Designing a minibinder against a Parafilimonas response regulator receiver domain

The target is a receiver domain from a response regulator protein of Parafilimonas.

Target sequence: MKKVLLIDDDEEDQEFFIEQLLEYKSSLQVISAYDGEEGLKLIHSIKPKWVFLDVNLPRINGLKLLESIKEFLQAENISVYMYSTNAGLQNKKQASELGAKHYFQKPESIPELRSIFKKAFGE

The starting design, a helical minibinder of 72 residues: SAEEEFASAYRRFAAMVEFLVLKILASGLSEEEKRRQIEDILERFRRKNPRIGELLAPLAVELIAAWRRRNQ

Predicted structure:
Amino acid sequence: MKKVLLIDDDEEDQEFFIEQLLEYKSSLQVISAYDGEEGLKLIHSIKPKWVFLDVNLPRINGLKLLESIKEFLQAENISVYMYSTNAGLQNKKQASELGAKHYFQKPESIPELRSIFKKAFGE
Amino acid sequence: SAEEEFASAYRRFAAMVEFLVLKILASGLSEEEKRRQIEDILERFRRKNPRIGELLAPLAVELIAAWRRRNQ
């Protein structure tokens, strides 16, 4: 079963993402991490196929987390997407240089979230 | 700008509230339980952002009213 890891400390963002993803494609398994340390452990232990990574995490910036694992992600063919309220060009450039496949701004509607899923999962 | 960031946050929270409220309304819960859970959702968003939370309350009222009209 293909696994999606969402790393985001916000309970409502987690619930919204999970429920909408399962409606979109029920064959995916969604795993949650609520901080960067938990996220790192899960990336190594379960090796998800896709990671959605918030920039704003407690105790660690999501871009610094990405930097710390970029070689592991490449070696394991794990796709990382940034998933953040911050859409600044600086963060987008840095995320691209660190190997993120795409930088998504958190959606403002259900259709927008489904568009993100289409882009990420190729449907 | 601060105004654009506020508007963006409102739209994000509104989408989440709409989803959560409609899910509760469509459930098999009693009307009293539905009301309690919707109030709990609104309180959670008020804690996240009090100013946006004030705007979300009338949104929830409108969603409930619209749902009831469709399901009479």
């Amino acid at each position: 079963m293909k696994k999606v890891l969402l790393i985001d400390d916000d309970e409502e963002d987690q619930e919204f993402f999970i429920e909408q993803l399962l409606e979109y494609k029920s064959s995916l398994q969604v795993i949650s991490a609520y901080d960067g340390e938990e996220g790192l452990k899960l990336i190594h232990s379960i090796k998800p196929k896709w990671v959605f990574l918030d920039v704003n995490l407690p105790r660690i910036n999501g871009l610094k987390l990405l930097e710390s694992i970029k070689e592991f992600l490449q070696a394991e063919n794990i796709s990382v997407y940034m998933y953040s309220t911050n859409a600044g060009l600086q963060n987008k450039k840095q995320a691209s240089e660190l190997g993120a496949k795409h930088y998504f701004q958190k959606p403002e509607s259900i259709p927008e979230l489904r568009s993100i899923f289409k882009k990420a999962f190729g449907e | 700008s601060a105004e654009e960031e506020f508007a963006s946050a409102y739209r994000r929270f509104a989408a989440m509230v709409e989803f959560l409220v409609l899910k509760i309304l469509a459930s098999g819960l009693s009307e009293e339980e539905k009301r309690r859970q919707i109030e709990d959702i609104l309180e959670r968003f008020r804690r996240k952002n009090p100013r946006i939370g004030e705007l979300l309350a009338p949104l929830a009222v409108e969603l409930i009213a619209a749902w009831r009209r469709r399901n009479q």

The site is largely acidic. The target's D10 lies in a loop leading into a helix that presents E11, E12, D13, E15 and E19 alongside the aromatic ring of F16. Next to these lie T85 and the stretch from Q105 to I110, which includes another acid, E108.

In the starting design, the binder's first helix reaches the target's E108 with S8 and R11, lays M16, F19 and L20 against the acidic helix, and pairs K23 with the target's E19. Its second helix brings R44, F45 and K48 to the target's E12. All structures and changes in binding described here come from computation, and none has been checked by experiment. Each round makes substitutions in the binder and is compared with the working design, the best found up to that point.

1. L20M with K48N gives a large predicted loss. In the starting design, the binder's L20 rests against the target's E15, and K48 forms salt bridges with the target's D10 and E12. The variant cannot be placed reliably on the target. Losing a positive charge beside these acids is a plausible cause, although the methionine may contribute.

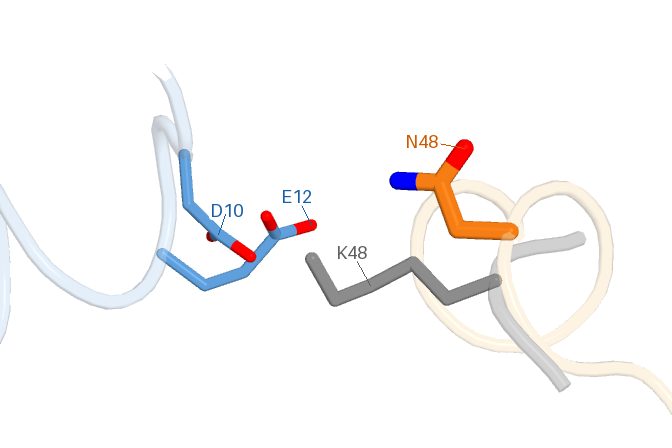
K48N beside the target's D10 and E12, with the old side chain in gray, the new one in orange and target residues in blue. Each close-up shows one of several predicted models, with close polar atoms joined by dashes; only those that persist from model to model count as bonds in the text.

2. A15V with M16Q is predicted to improve binding. The binder's A15 only grazes the target's F16, E108 and S109, whereas the larger valine sits firmly against them. Q16 keeps methionine's contact with the target's F16, gives up E12 and adds a hydrogen bond to D13. The binder's R12 loses touch with the target's P107. Better filling and a polar partner for the aspartate may both help, and the pair enters the working design.

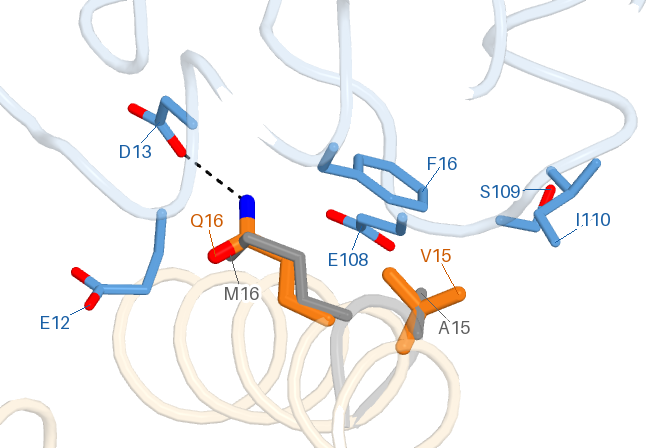
A15V and M16Q among the target's E12, D13, F16, E108 and S109.

3. R11H is predicted to impair binding. Histidine still touches the target's E108 but does not form arginine's salt bridge, and the binder's R44 loses its close packing with the target's E12. A shorter, mostly uncharged side chain seems a poorer partner for this glutamate, so R11 stays.

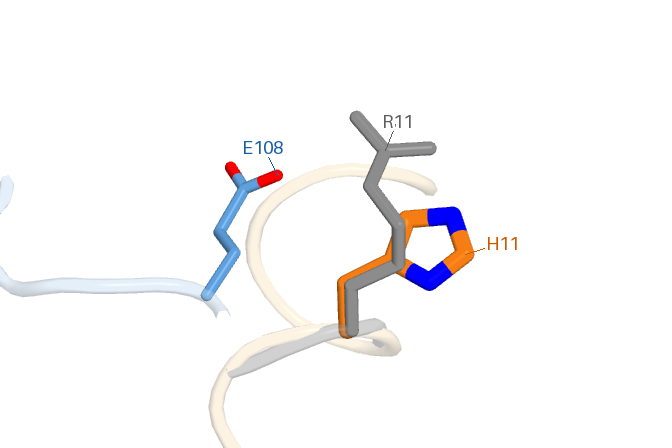
R11H next to the target's E108.

4. R11F with R44I brings a large predicted loss. In the working design, the binder's R11 pairs with the target's E108, and R44 with E11 and E12. The variant has no dependable modelled arrangement. Hydrophobic side chains cannot balance these acids, which probably matters, but the blame cannot be divided between the substitutions.

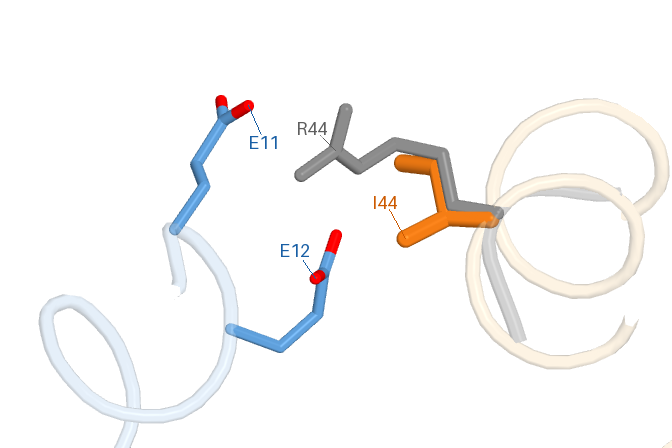
R44I by the target's E11 and E12, with the variant laid onto the earlier design's pose.

5. I41L with E62A yields a predicted gain. The binder's I41 has no consistent contact with the target, but leucine, branching farther from the backbone, reaches the target's E12, as the binder's L20 now does too. Position 62, on the binder's third helix, makes no lasting contact in either form. Closer packing may be responsible, or a lower negative charge near an acidic target. Both substitutions are carried forward.

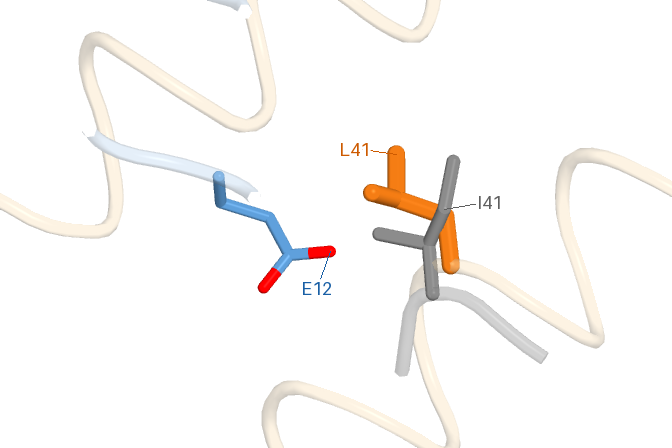
I41L beside the target's E12.

6. V15A with Q16E is predicted to impair binding severely. The substitutions shrink the valine that lies against the target's F16, E108 and S109, and put an acid in place of the glutamine that bonds to D13. No trustworthy complex emerges. Repulsion from the target's D13 and poorer filling are both reasonable explanations.

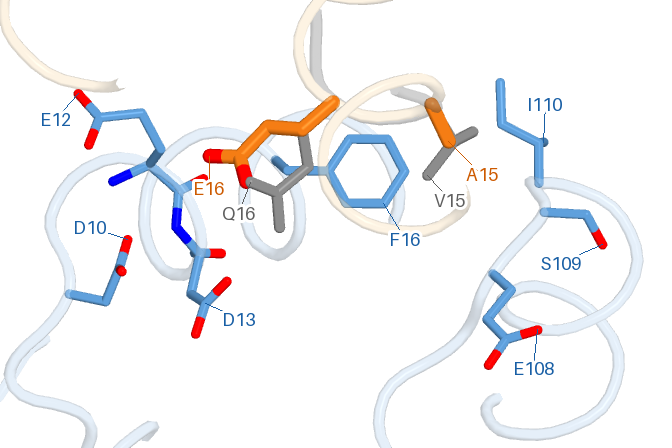
V15A and Q16E, laid onto the earlier design's pose, near the target's D13, F16, E108 and S109.

7. R11K leaves predicted binding essentially unchanged. Lysine lies against the target's E108 without arginine's salt bridge, so the loss of that bridge alone cannot explain the histidine result in round 3. A long, positively charged side chain near the glutamate may be enough. The working design keeps R11.

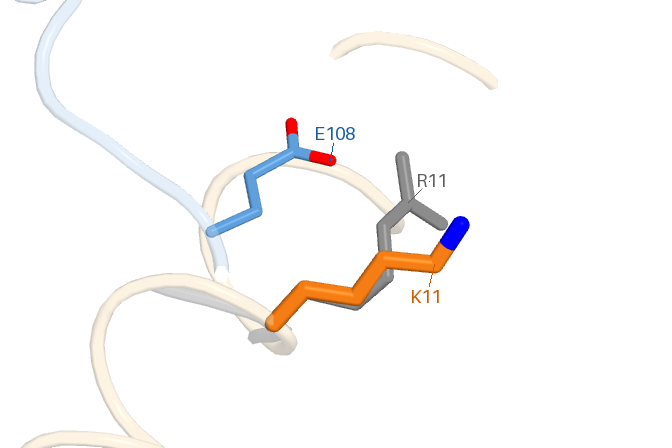
R11K next to the target's E108.

8. L41A with K48N produces a large predicted loss. In the working design, the binder's L41 touches the target's E12, while K48 bridges to D10 and E12. Where the variant would sit is uncertain. K48N is shared with round 1, which casts suspicion on losing the lysine, though each time another substitution accompanies it.

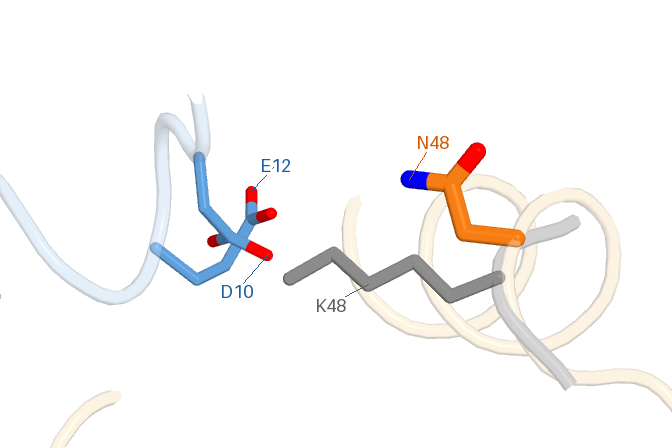
K48N by the target's D10 and E12, with the variant laid onto the earlier design's pose.

9. Q16A is predicted to impair binding greatly. The binder's glutamine hydrogen-bonds to the target's D13 and leans on F16, and with alanine there the complex can no longer be modelled with confidence. This single substitution shows that the working design depends on the side chain, probably for both its reach and its amide.

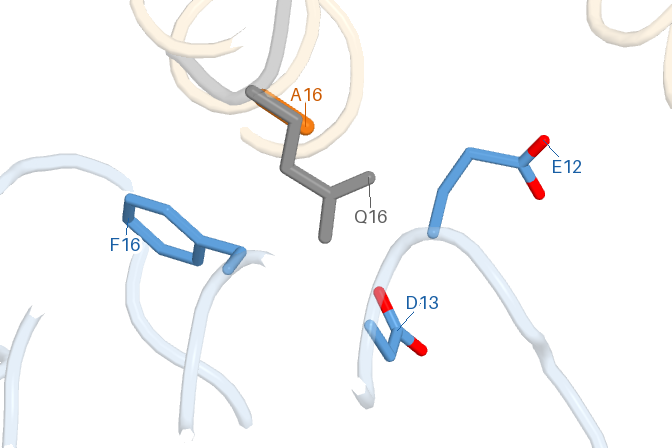
Q16A facing the target's E12, D13 and F16.

10. With R44E, the predicted loss is large. The binder's arginine forms salt bridges with the target's E11 and E12, whereas glutamate puts a negative charge close to E12. Attraction evidently gives way to repulsion, and a new contact between the binder's V15 and the target's I110 does not compensate.

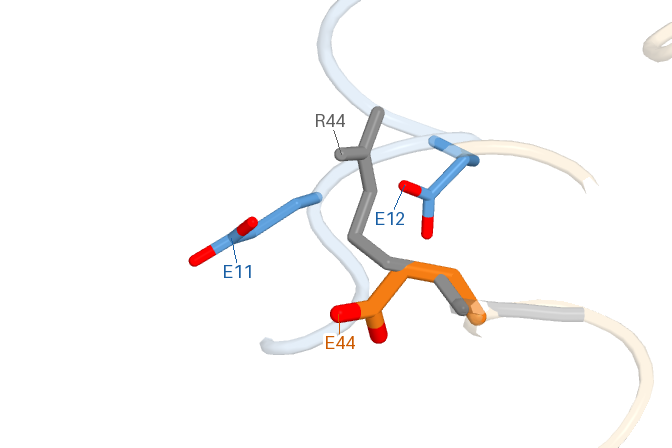
R44E beside the target's E11 and E12.

11. F19K with L20I leads to a large predicted loss. The binder's F19 covers the target's F16 and E19, and L20 meets E12 and E15. The variant finds no well-defined position. Lysine offers a charge that might suit the site but removes an aromatic surface, while isoleucine changes the neighbouring shape. Either could be at fault.

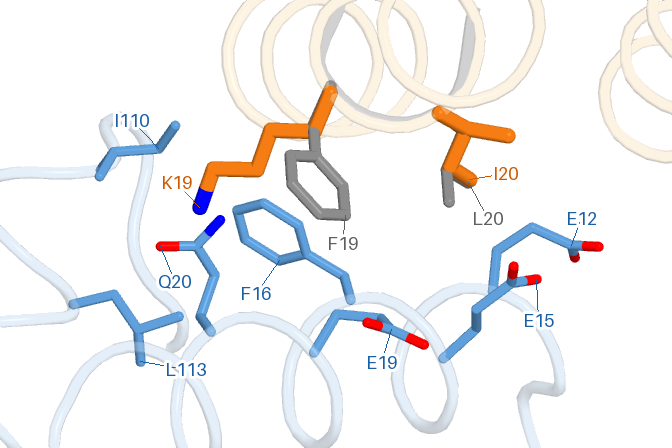
F19K and L20I, laid onto the earlier design's pose, near the target's E12, E15, F16 and E19.

12. L20F is predicted to improve binding. Phenylalanine keeps leucine's contacts with the target's E12 and E15 and extends to F16. The broader ring likely covers more of the target's phenylalanine and the nonpolar stems of its glutamates. The gain comes even though the binder's L41 no longer touches the target's E12. F20 joins the working design.

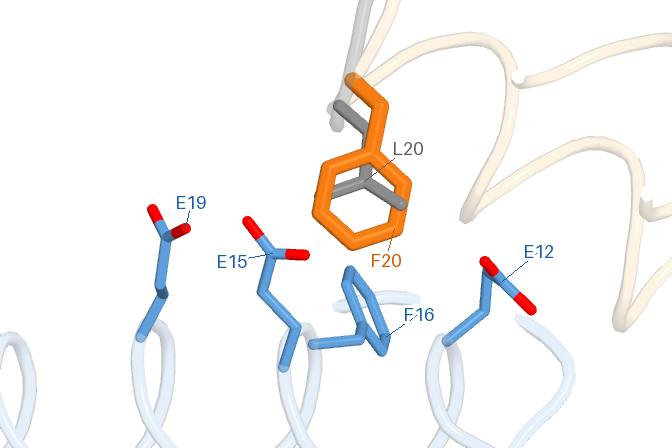
L20F against the target's E12, E15 and F16.

13. F20P with R44E results in a large predicted loss. The pair removes the ring lying across the target's E12, E15 and F16 and reverses a charge paired with E12, and the variant has no convincing placement. R44E is already damaging alone in round 10. Proline may add to the harm by disrupting the binder's first helix.

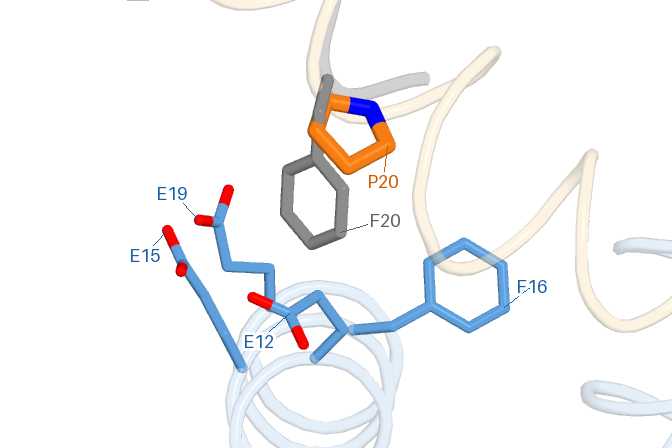
F20P, laid onto the earlier design's pose, near the target's E12, E15 and F16.

14. F19W makes no appreciable difference to predicted binding. Like phenylalanine, tryptophan rests on the target's F16. It also reaches the target's Q20 and I110, and hydrogen-bonds to E19 where phenylalanine simply lies against it. The position accommodates a larger ring, but the contacts do not explain why the added reach brings no benefit. F19 is retained.

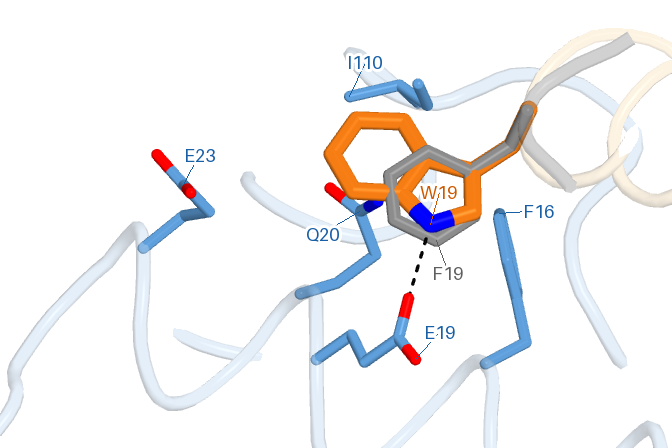
F19W among the target's F16, E19, Q20 and I110.

15. Q16A with A60V is predicted to impair binding heavily. Alanine still touches the target's F16 but cannot hydrogen-bond to D13, and the binder's position 60 has no regular target contact before or after. The binder's V15 trades the target's E108 for I110, R44 gains a salt bridge to E15, and K23 loses packing with E19. Given round 9, losing the glutamine is probably explanation enough.

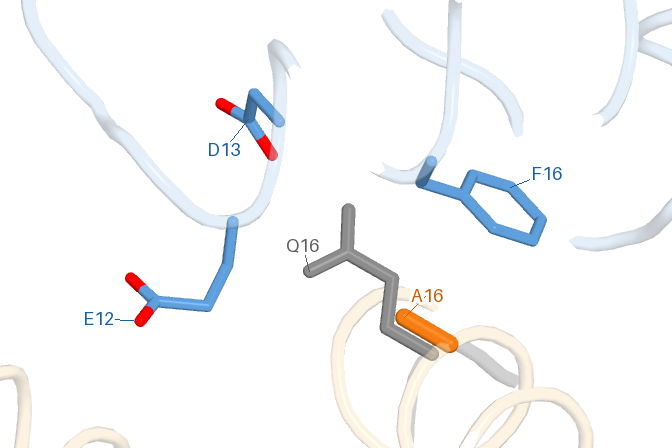
Q16A facing the target's E12, D13 and F16.

16. S8A with F20Y causes a large predicted loss. The binder's S8 hydrogen-bonds to the target's E108, which alanine scarcely reaches. Tyrosine stays against the target's E15 and F16 and hydrogen-bonds to the backbone of E12 and F16, but loses packing with E12. The binder's V15 picks up the target's I110, while K23 loses packing with E19. The missing serine bond or the cost of burying tyrosine's hydroxyl could be responsible.

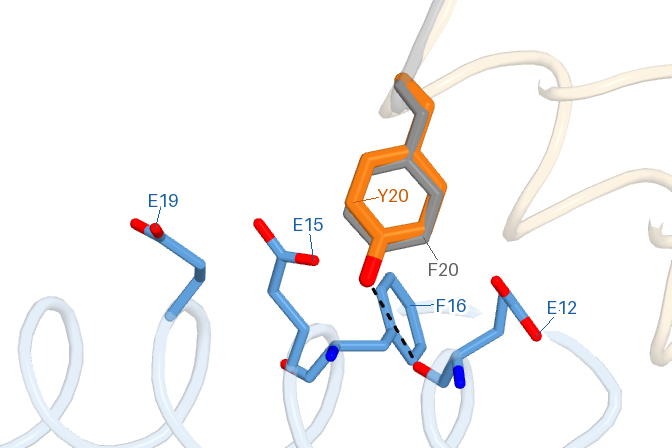
F20Y against the target's E12, E15 and F16.

17. For R44Y with K48G, a large loss is predicted. The binder's R44 pairs with the target's E12, and K48 with D10 and E12. Without them, the model of the complex is unreliable. The acids lose their positive partners, and glycine may also loosen the binder's second helix.

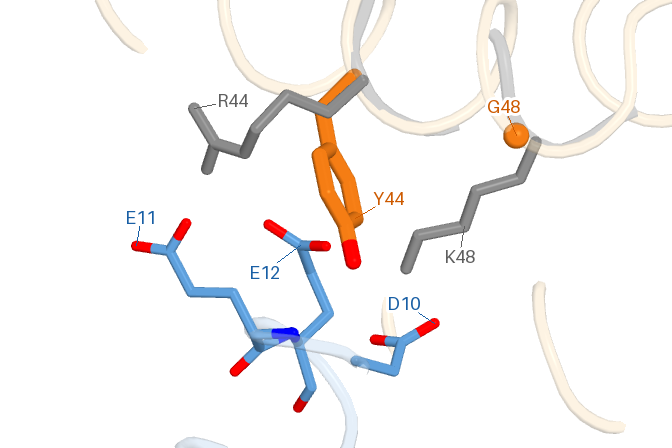
R44Y and K48G, laid onto the earlier design's pose, near the target's D10, E11 and E12.

18. Q16W is predicted to impair binding substantially. Tryptophan presses against the target's E12, D13 and F16 but lacks glutamine's hydrogen bond to D13. Bulk apparently cannot replace a neutral polar group suited to the aspartate, and the working design keeps Q16.

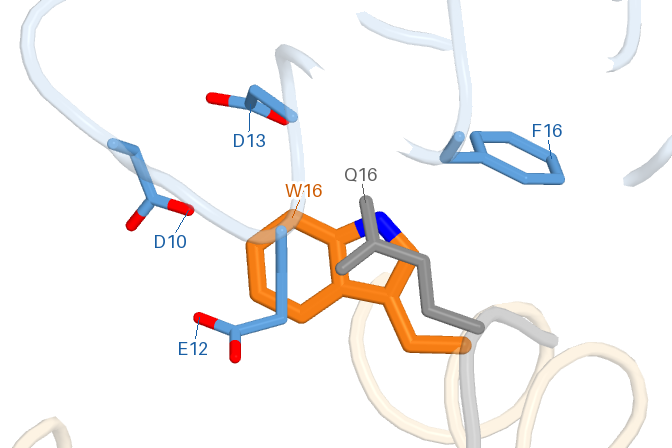
Q16W among the target's E12, D13 and F16.

The best design overall is the one from round 12. It carries A15V, M16Q, L20F, I41L and E62A, has a confidently modelled interface, and shows a large predicted gain over the start.

Its sequence: SAEEEFASAYRRFAVQVEFFVLKILASGLSEEEKRRQIEDLLERFRRKNPRIGELLAPLAVALIAAWRRRNQ

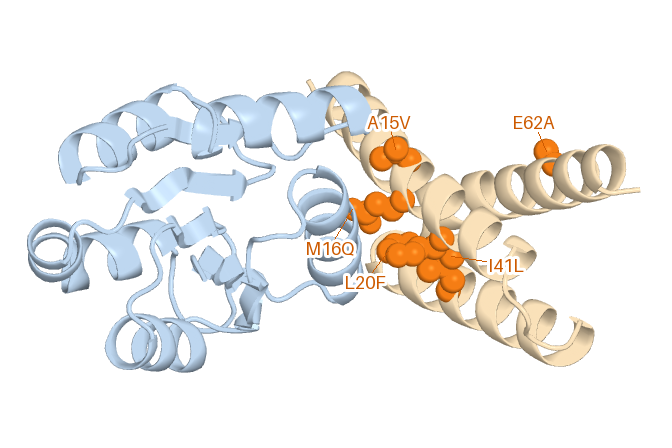
The whole final complex, with the target in pale blue, the binder in pale orange and side chains that differ from the start as orange spheres.

Against this target, the predictions favor a binder that covers the target's F16 with nonpolar side chains and meets the surrounding acids with positive or neutral polar ones. On the binder's first helix, this means valine at 15, phenylalanine or tryptophan at 19, and phenylalanine at 20. Position 16 favors glutamine, which touches the target's F16 while hydrogen-bonding to D13. Alanine and tryptophan both fare much worse there.

Around that centre, the predictions favor arginine at the binder's position 44, facing the target's E12, and arginine or lysine at 11, facing E108. The binder's K48 and S8 also appear worth keeping, although neither is changed alone, and the same caveat applies to the benefits of V15, L41 and A62. The binder's R12, K23 and F45 contribute contacts but remain untested.

The changes to avoid are those that place an acid opposite the target's acids, strip positive charge from beside its D10 and E12, or remove the hydrogen bond to its D13. Extra contacts do not by themselves improve predicted binding: the side chain must also suit the chemistry of the residues it meets.